The surface that the binder covered on this target, a putative nickel-responsive regulator from Alphaproteobacteria, consisted mainly of β-strands: an exposed sheet edge, the sheet face beside it and nearby loops. The binder, a 70-residue minibinder, laid a strand along the edge and its second helix across the face.

Target sequence: MERITVTIDDDLLEQFDRFIEMKGYANRSEGVRDAVRQMLAGQRISENEDARSLGCVVYMYNHMERALSSRLVETQHHHHDIQTATMHLHIDAENCLEATILNGTVKEVRKLADQITAQKGVRHGCLHLIPLDAEENNGQEPLLDSESGASSKPQM

Starting binder sequence: GKYRIYLEIYINPEDMGEEEAEKLLEKAEKKFEKANPDDLEDAIEIFFEIVEDVVEAFAEAIRRKRRRRQ

Computed backbone of the complex, before any changes:
């Protein structure tokens, strides 16, 4: 077992200590180890770029900004082969919440999601990957990467 | 003045049959009709419930299509 020393802002550490208490970790080290495990698990999913996945890209934008609207439409046109659904919630005259469903390889899905969420004026952008091939793309390893989600009861 | 909150959905029929897509749209519209139009938080919650329904429908349709081709 190795020791590491980190320097953390006081405010950030205070928030982390509250999170540790809320989650029921025994100490800071347990919280950090679990955070590192989750970070590394997320990296492994990203490294399987050829796997088939749905992607859900969620973002907000002002649809009255014509340059942004034109860039989003152009981006969608160039990638229509992986865009399978779009849902728009019109919040008010100048704000739209949009979810775009993508069907492709992880590489294709991530590339388009990055193009959308990097646009100036797109706010609160995030991508969620939904694997399509968990059982058909099954090696011996994928089930362990989603242990908290795949093999356990919902934690609600 | 109150805002008018709308939900618009586009589904590409090539990944899901037209009849299945129409049923999914109808389910989504019925669910959104129950949203409180004066409560943005409720509308957003129902929006994400609908997103989940659409994702699940596409995942099932795609898995079914791949099984038939094998």
């Amino acid at each position: 077992m190795e020791r590491i020393t980190v320097t953390i802002d006081d405010d950030l550490l205070e928030q982390f200590d509250r999170f540790i208490e809320m989650k029921g970790y025994a100490n800071r080290s347990e919280g950090v180890r679990d955070a590192v495990r989750q970070m590394l698990a997320g990296q492994r999913i990203s490294e399987n770029e050829d796997a088939r996945s749905l992607g859900c890209v969620v973002y907000m934008y002002n649809h009255m900004e014509r340059a942004l609207s034109s860039r989003l439409v152009e981006t969608q046109h160039h990638h229509h082969d992986i865009q399978t659904a779009t849902m728009h919630l019109h919040i008010d005259a100048e704000n739209c919440l949009e979810a775009t469903i993508l069907n492709g390889t992880v590489k294709e899905v991530r590339k388009l999601a990055d193009q959308i969420t990097a646009q100036k004026g797109v706010r609160h952008g995030c991508l969620h990957l939904i694997p399509l091939d968990a059982e058909e793309n099954n090696g011996q390893e994928p089930l362990l990467d989603s242990e908290s989600g795949a093999s356990s009861k919902p934690q609600m | 003045g109150k805002y008018r909150i709308y939900l618009e959905i586009y589904i590409n029929p090539e990944d899901m049959g037209e009849e299945e897509a129409e049923k999914l749209l109808e389910k989504a519209e019925k669910k959104f009709e129950k949203a409180n139009p004066d409560d943005l938080e409720d509308a957003i919650e129902i929006f994400f419930e609908i997103v989940e329904d659409v994702v699940e429908a596409f995942a099932e349709a795609i898995r079914r299509k791949r099984r038939r081709r094998q």

All structures and binding outcomes here were computed, and none was measured. Each step made one mutation in the reference, meaning the best binder up to that point.

The first step put valine in place of Leu7, on the binder's strand, and computed binding held level. Leucine had only grazed the target's His88, while valine grazed His88 and Leu89, so little seemed to rest on this side chain. The starting design remained the reference.

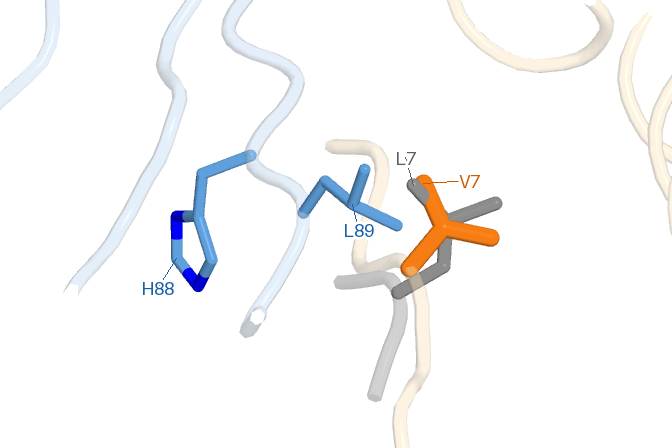
Valine in place of Leu7 near target His88 and Leu89, with the old side chain gray, the new one orange and target residues blue. In every panel, a dashed line is a polar contact in that particular model; a bond that most other predictions lack is treated as absent in the text.

Tyrosine in place of Arg63, on the second helix, scored about even with the reference and was not kept. Arginine had hydrogen-bonded to the target backbone at Pro131 and Leu132, whereas tyrosine found no lasting partner. Those bonds apparently added little, as is common where water competes for them.

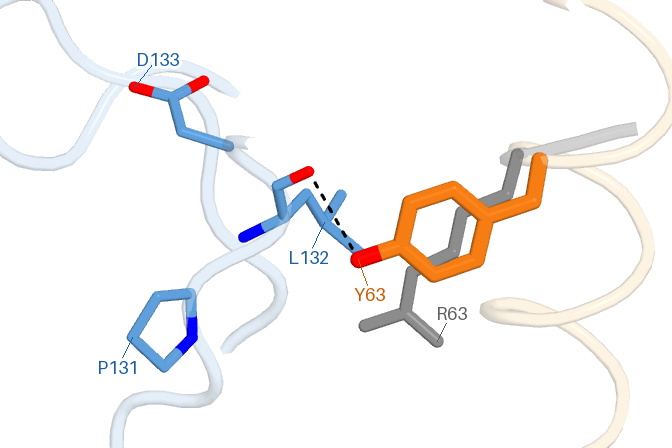
Tyrosine in place of Arg63, with target Pro131, Leu132 and Asp133.

With methionine in place of the neighbouring Ile62, the modelled interaction was much the same. Isoleucine had rested against the target's Asn103 and Leu132, and the more flexible methionine retained only Leu132. The reference kept its isoleucine.

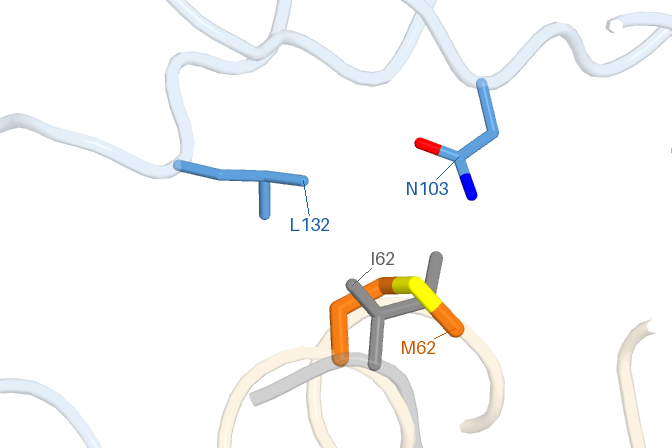
Methionine in place of Ile62, with target Asn103 and Leu132 and the old binder overlaid on the new pose.

Leucine in place of Phe32, on the first helix, made no real difference to computed binding and was set aside. The ring had reached the target's Leu89, but leucine made no consistent contact. The backbone pairing also rearranged, with binder Arg4 and Tyr6 bonding to target His90 and His88, respectively, where Tyr6 and Glu8 had done so before.

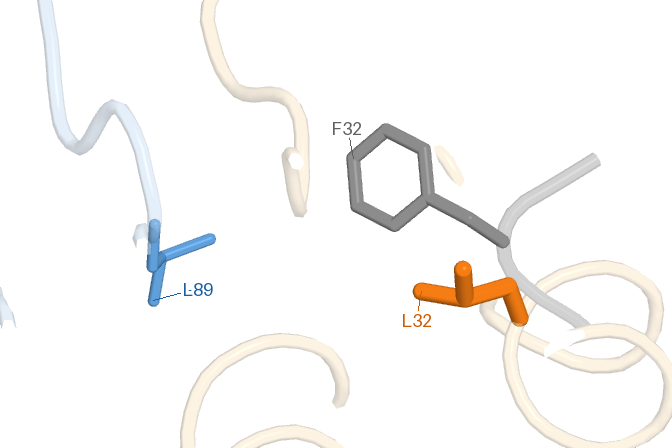
Leucine in place of Phe32, with target Leu89.

Phenylalanine in place of Ile44, on the second helix, scored alongside the reference. Isoleucine had skimmed the target's Leu89 and Leu97, and the larger ring settled against both, as well as Ile91. Added hydrophobic contact did not amount to a predicted gain, and the mutation was dropped.

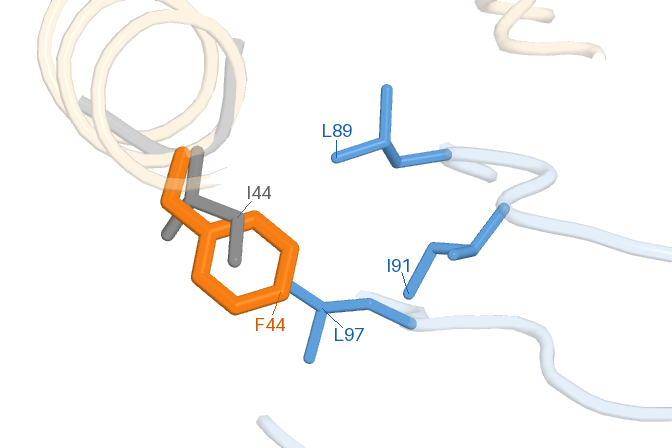
Phenylalanine in place of Ile44, with target Leu89, Ile91 and Leu97.

Computed binding stayed level with valine in place of Ile9. Both side chains are β-branched, which suits a strand, and both leaned on the target's Met87. Isoleucine's extra carbon seemed dispensable, though the reference retained it.

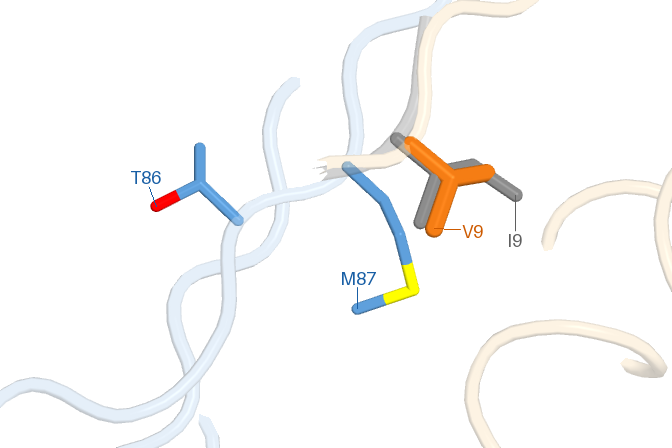
Valine in place of Ile9, with target Thr86 and Met87.

Leucine in place of Ile62 left the modelled interaction essentially unchanged and was not adopted. It preserved the contacts with the target's Asn103 and Leu132 and added Leu54. Together with the methionine result, this suggested a site tolerant of different aliphatic shapes.

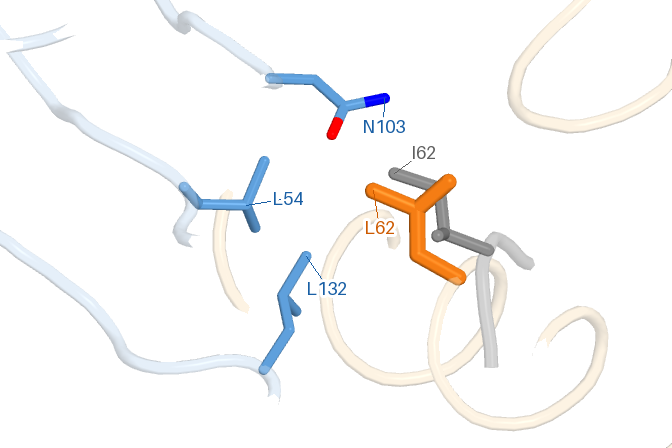
Leucine in place of Ile62, with target Leu54, Asn103 and Leu132.

Lysine in place of Phe47, on the second helix, scored far below the reference. The ring had lain across the target's Met87, Leu89, Leu97 and Ala99, a hydrophobic patch on the sheet face. The lysine variant could not be placed reliably, so its contacts were unknown. Losing the ring and bringing a charge to a nonpolar surface were both plausible costs.

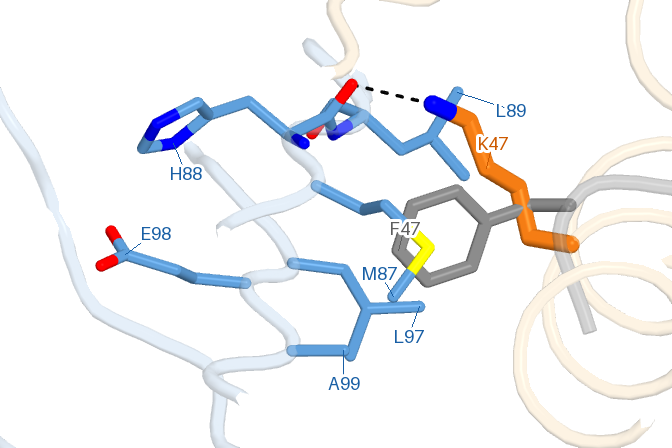
Lysine in place of Phe47, with target Met87, Leu89, Leu97 and Ala99.

With isoleucine in place of Phe47, computed binding went down sharply. The new side chain still met the target's Leu89 and Leu97 but no longer reached Met87 or Ala99. Being hydrophobic was evidently not enough, and the patch probably needed the breadth of a ring.

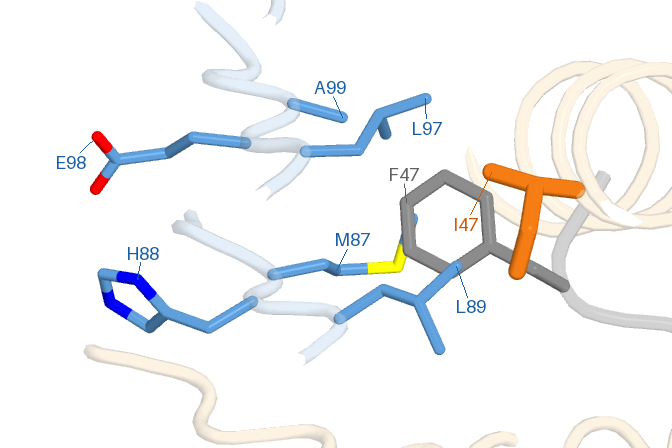
Isoleucine in place of Phe47, with target Met87, Leu89, Leu97 and Ala99.

Valine in place of Phe47 made the modelled interaction weaker. It too held only the target's Leu89 and Leu97, again suggesting incomplete coverage. The binder also shifted, and its Tyr6 lost the backbone bond to target His90. The contacts did not explain why valine cost less than isoleucine. Phe47 stayed.

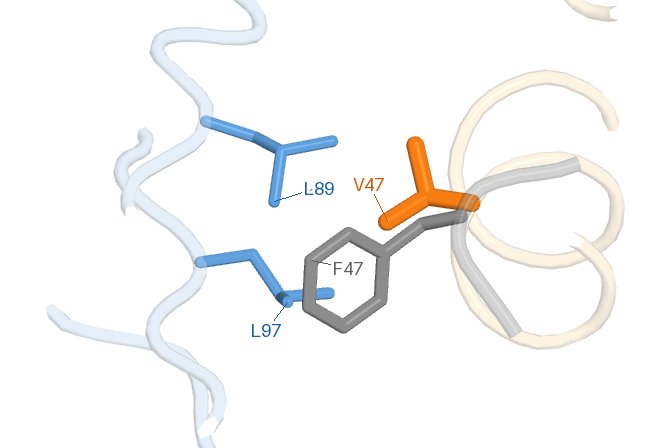
Valine in place of Phe47, with target Leu89 and Leu97 and the old binder overlaid on the new pose.

Leucine in place of Arg66, late in the second helix, scored above the reference. Arginine had formed a salt bridge with the target's Asp133, whereas leucine merely brushed Leu132. These contacts did not account for the gain, although exposed salt bridges are often worth little. The variant became the new reference.

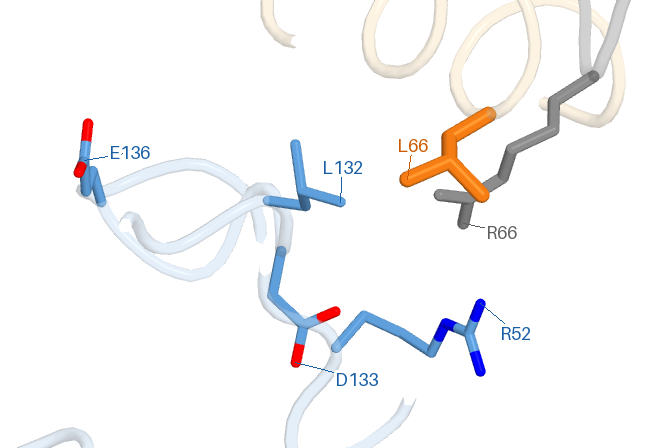
Leucine in place of Arg66, with target Arg52, Leu132, Asp133 and Glu136.

On that background, leucine in place of Tyr6 barely moved computed binding and was not carried forward. This strand position lost its side-chain hydrogen bond to the target's His90, but leucine still lay against the histidine and kept the backbone bond, which may have been what mattered.

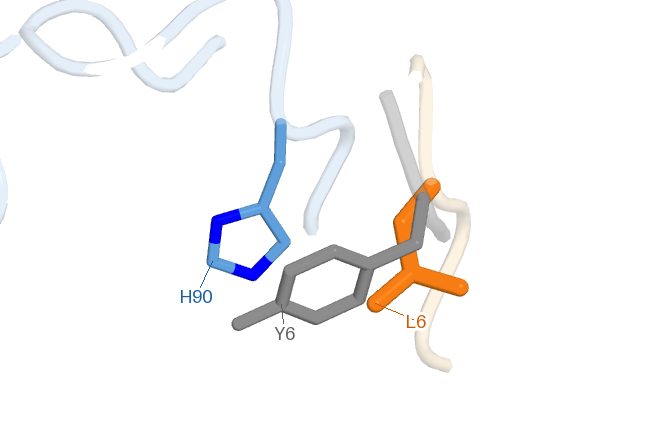
Leucine in place of Tyr6, with target His90.

The modelled interaction got weaker with alanine in place of Val51, a helical turn beyond Phe47. Valine had touched the target's Met87 and Ala99, while alanine reached only Met87, and binder Val54 lost its own contact with that methionine. The smaller side chain probably left the hydrophobic patch underfilled, and valine was retained.

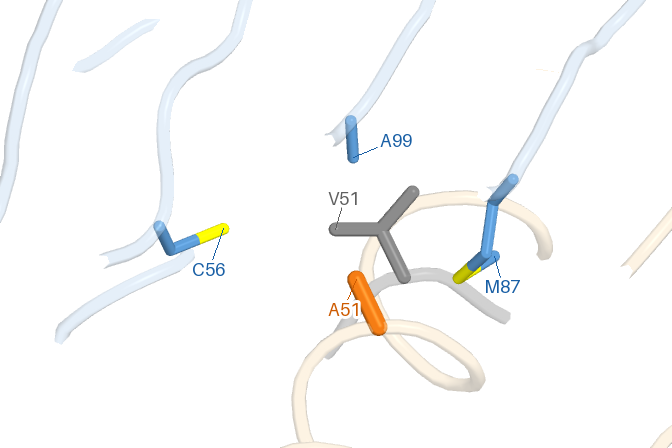
Alanine in place of Val51, with target Cys56, Met87 and Ala99.

Methionine in place of Val54, another turn along, scored on a par with the reference and was passed over. Valine had contacted the target's Met87 and Ile101, and methionine kept just Met87. A longer nonpolar chain appeared to fit without adding anything.

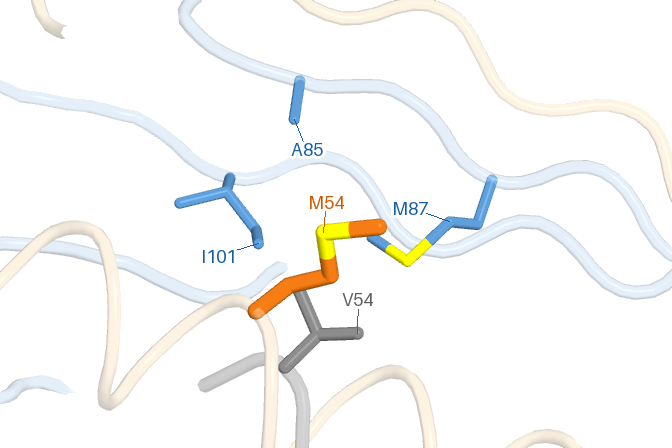
Methionine in place of Val54, with target Ala85, Met87 and Ile101.

Arginine in place of Phe58 sent computed binding steeply down. The ring had extended from the second helix to the target's Thr84 and Ala85, at one end of the edge strand. No dependable binding arrangement emerged for the variant, but a flexible, charged side chain was presumably a poor substitute over these small, uncharged residues. The reference was unchanged.

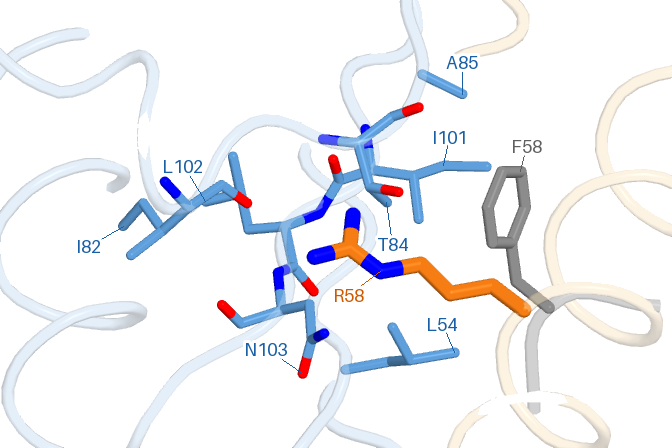
Arginine in place of Phe58, overlaid on the earlier pose, with target residues including Thr84, Ala85 and Ile101.

With phenylalanine in place of Tyr3, in the binder's N-terminal loop, the modelled interaction got stronger. Tyrosine had lain against the target's Asp92 and Ala93, and phenylalanine added His90 and Ile91. Removing the hydroxyl may have let the ring nestle closer without stripping water from a polar group. This variant, still carrying Leu66, became the reference.

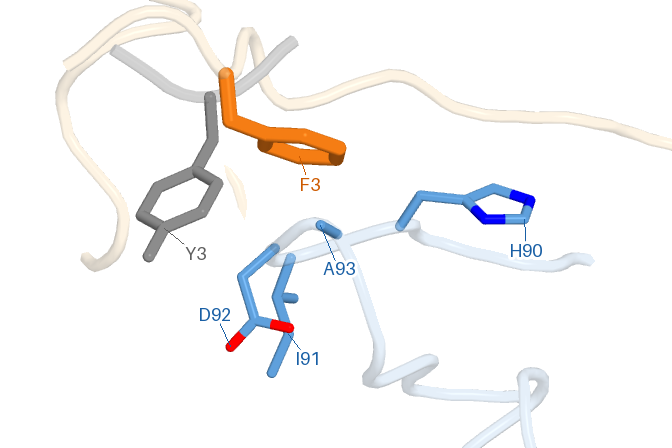
Phenylalanine in place of Tyr3, with target His90, Ile91, Asp92 and Ala93.

Glutamate in place of Tyr10, on the strand, scored below the reference and was discarded. The backbone bond to the target's Thr86 survived, but binder Glu8 lost its hydrogen bond and packing with target His90, and binder Ile5 lost target Ile91. Glutamate favors strands less than tyrosine does, and it may also have repelled Glu8, two positions away on the same face.

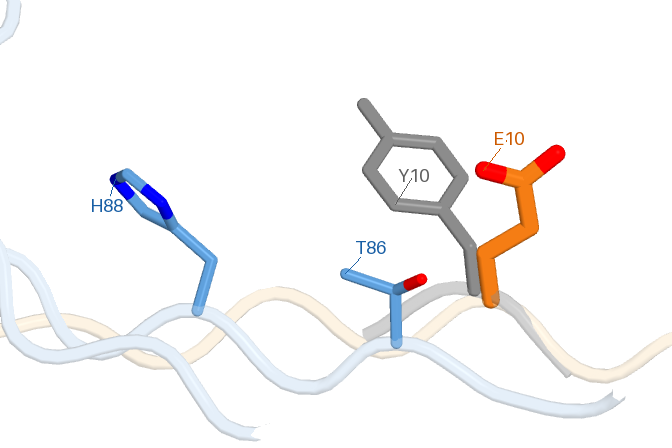
Glutamate in place of Tyr10, with target Thr86 and His88.

Valine in place of Ile9, now tried alongside Phe3 and Leu66, again left computed binding about where it was. Either side chain maintained contact with the target's Met87, and the reference stood.

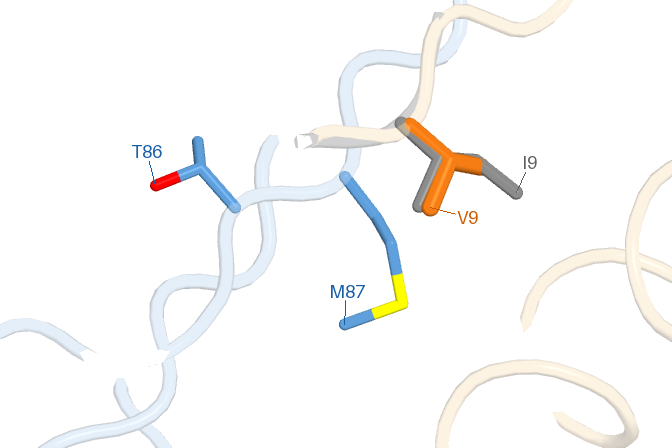
Valine in place of Ile9 on the later background, with target Thr86 and Met87.

The best design overall carried leucine in place of Arg66 and phenylalanine in place of Tyr3. It scored far above the starting binder, and its interface was predicted with confidence.

Final binder sequence: GKFRIYLEIYINPEDMGEEEAEKLLEKAEKKFEKANPDDLEDAIEIFFEIVEDVVEAFAEAIRRKLRRRQ

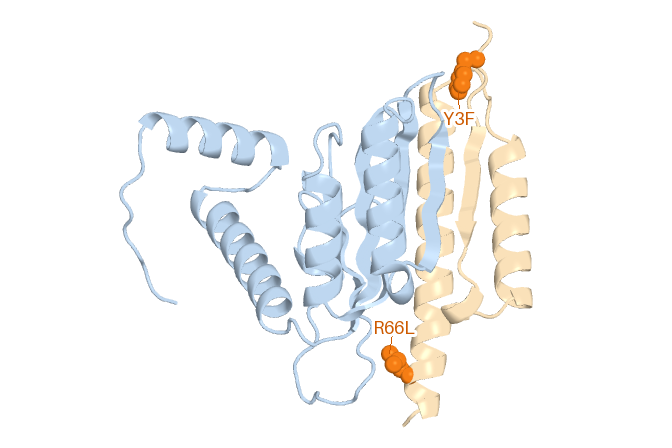
The whole final complex, with the target pale blue, the binder pale orange and the mutated Phe3 and Leu66 side chains as orange spheres.

For this target, the predictions favored a binder that paired with the sheet edge and covered the adjoining face with nonpolar side chains. Binder Tyr6, Glu8, Tyr10 and Asn12 made the backbone bonds to target His90, His88, Thr86 and Thr84. On the helix, the preference was for a broad ring at position 47 over target Met87, Leu89, Leu97 and Ala99, valine rather than alanine at 51, and phenylalanine rather than arginine at 58. At the ends of the binder, phenylalanine was favored at position 3, against the target's His90 to Ala93, and leucine at 66.

Binder positions 6, 7, 9, 32, 44, 54, 62 and 63 tolerated the replacements tried, and neither extra contacts nor side-chain hydrogen bonds guaranteed stronger predicted binding. The changes to avoid, by these predictions, were smaller side chains at 47 or 51, a positive charge at 47 or 58, and glutamate at 10.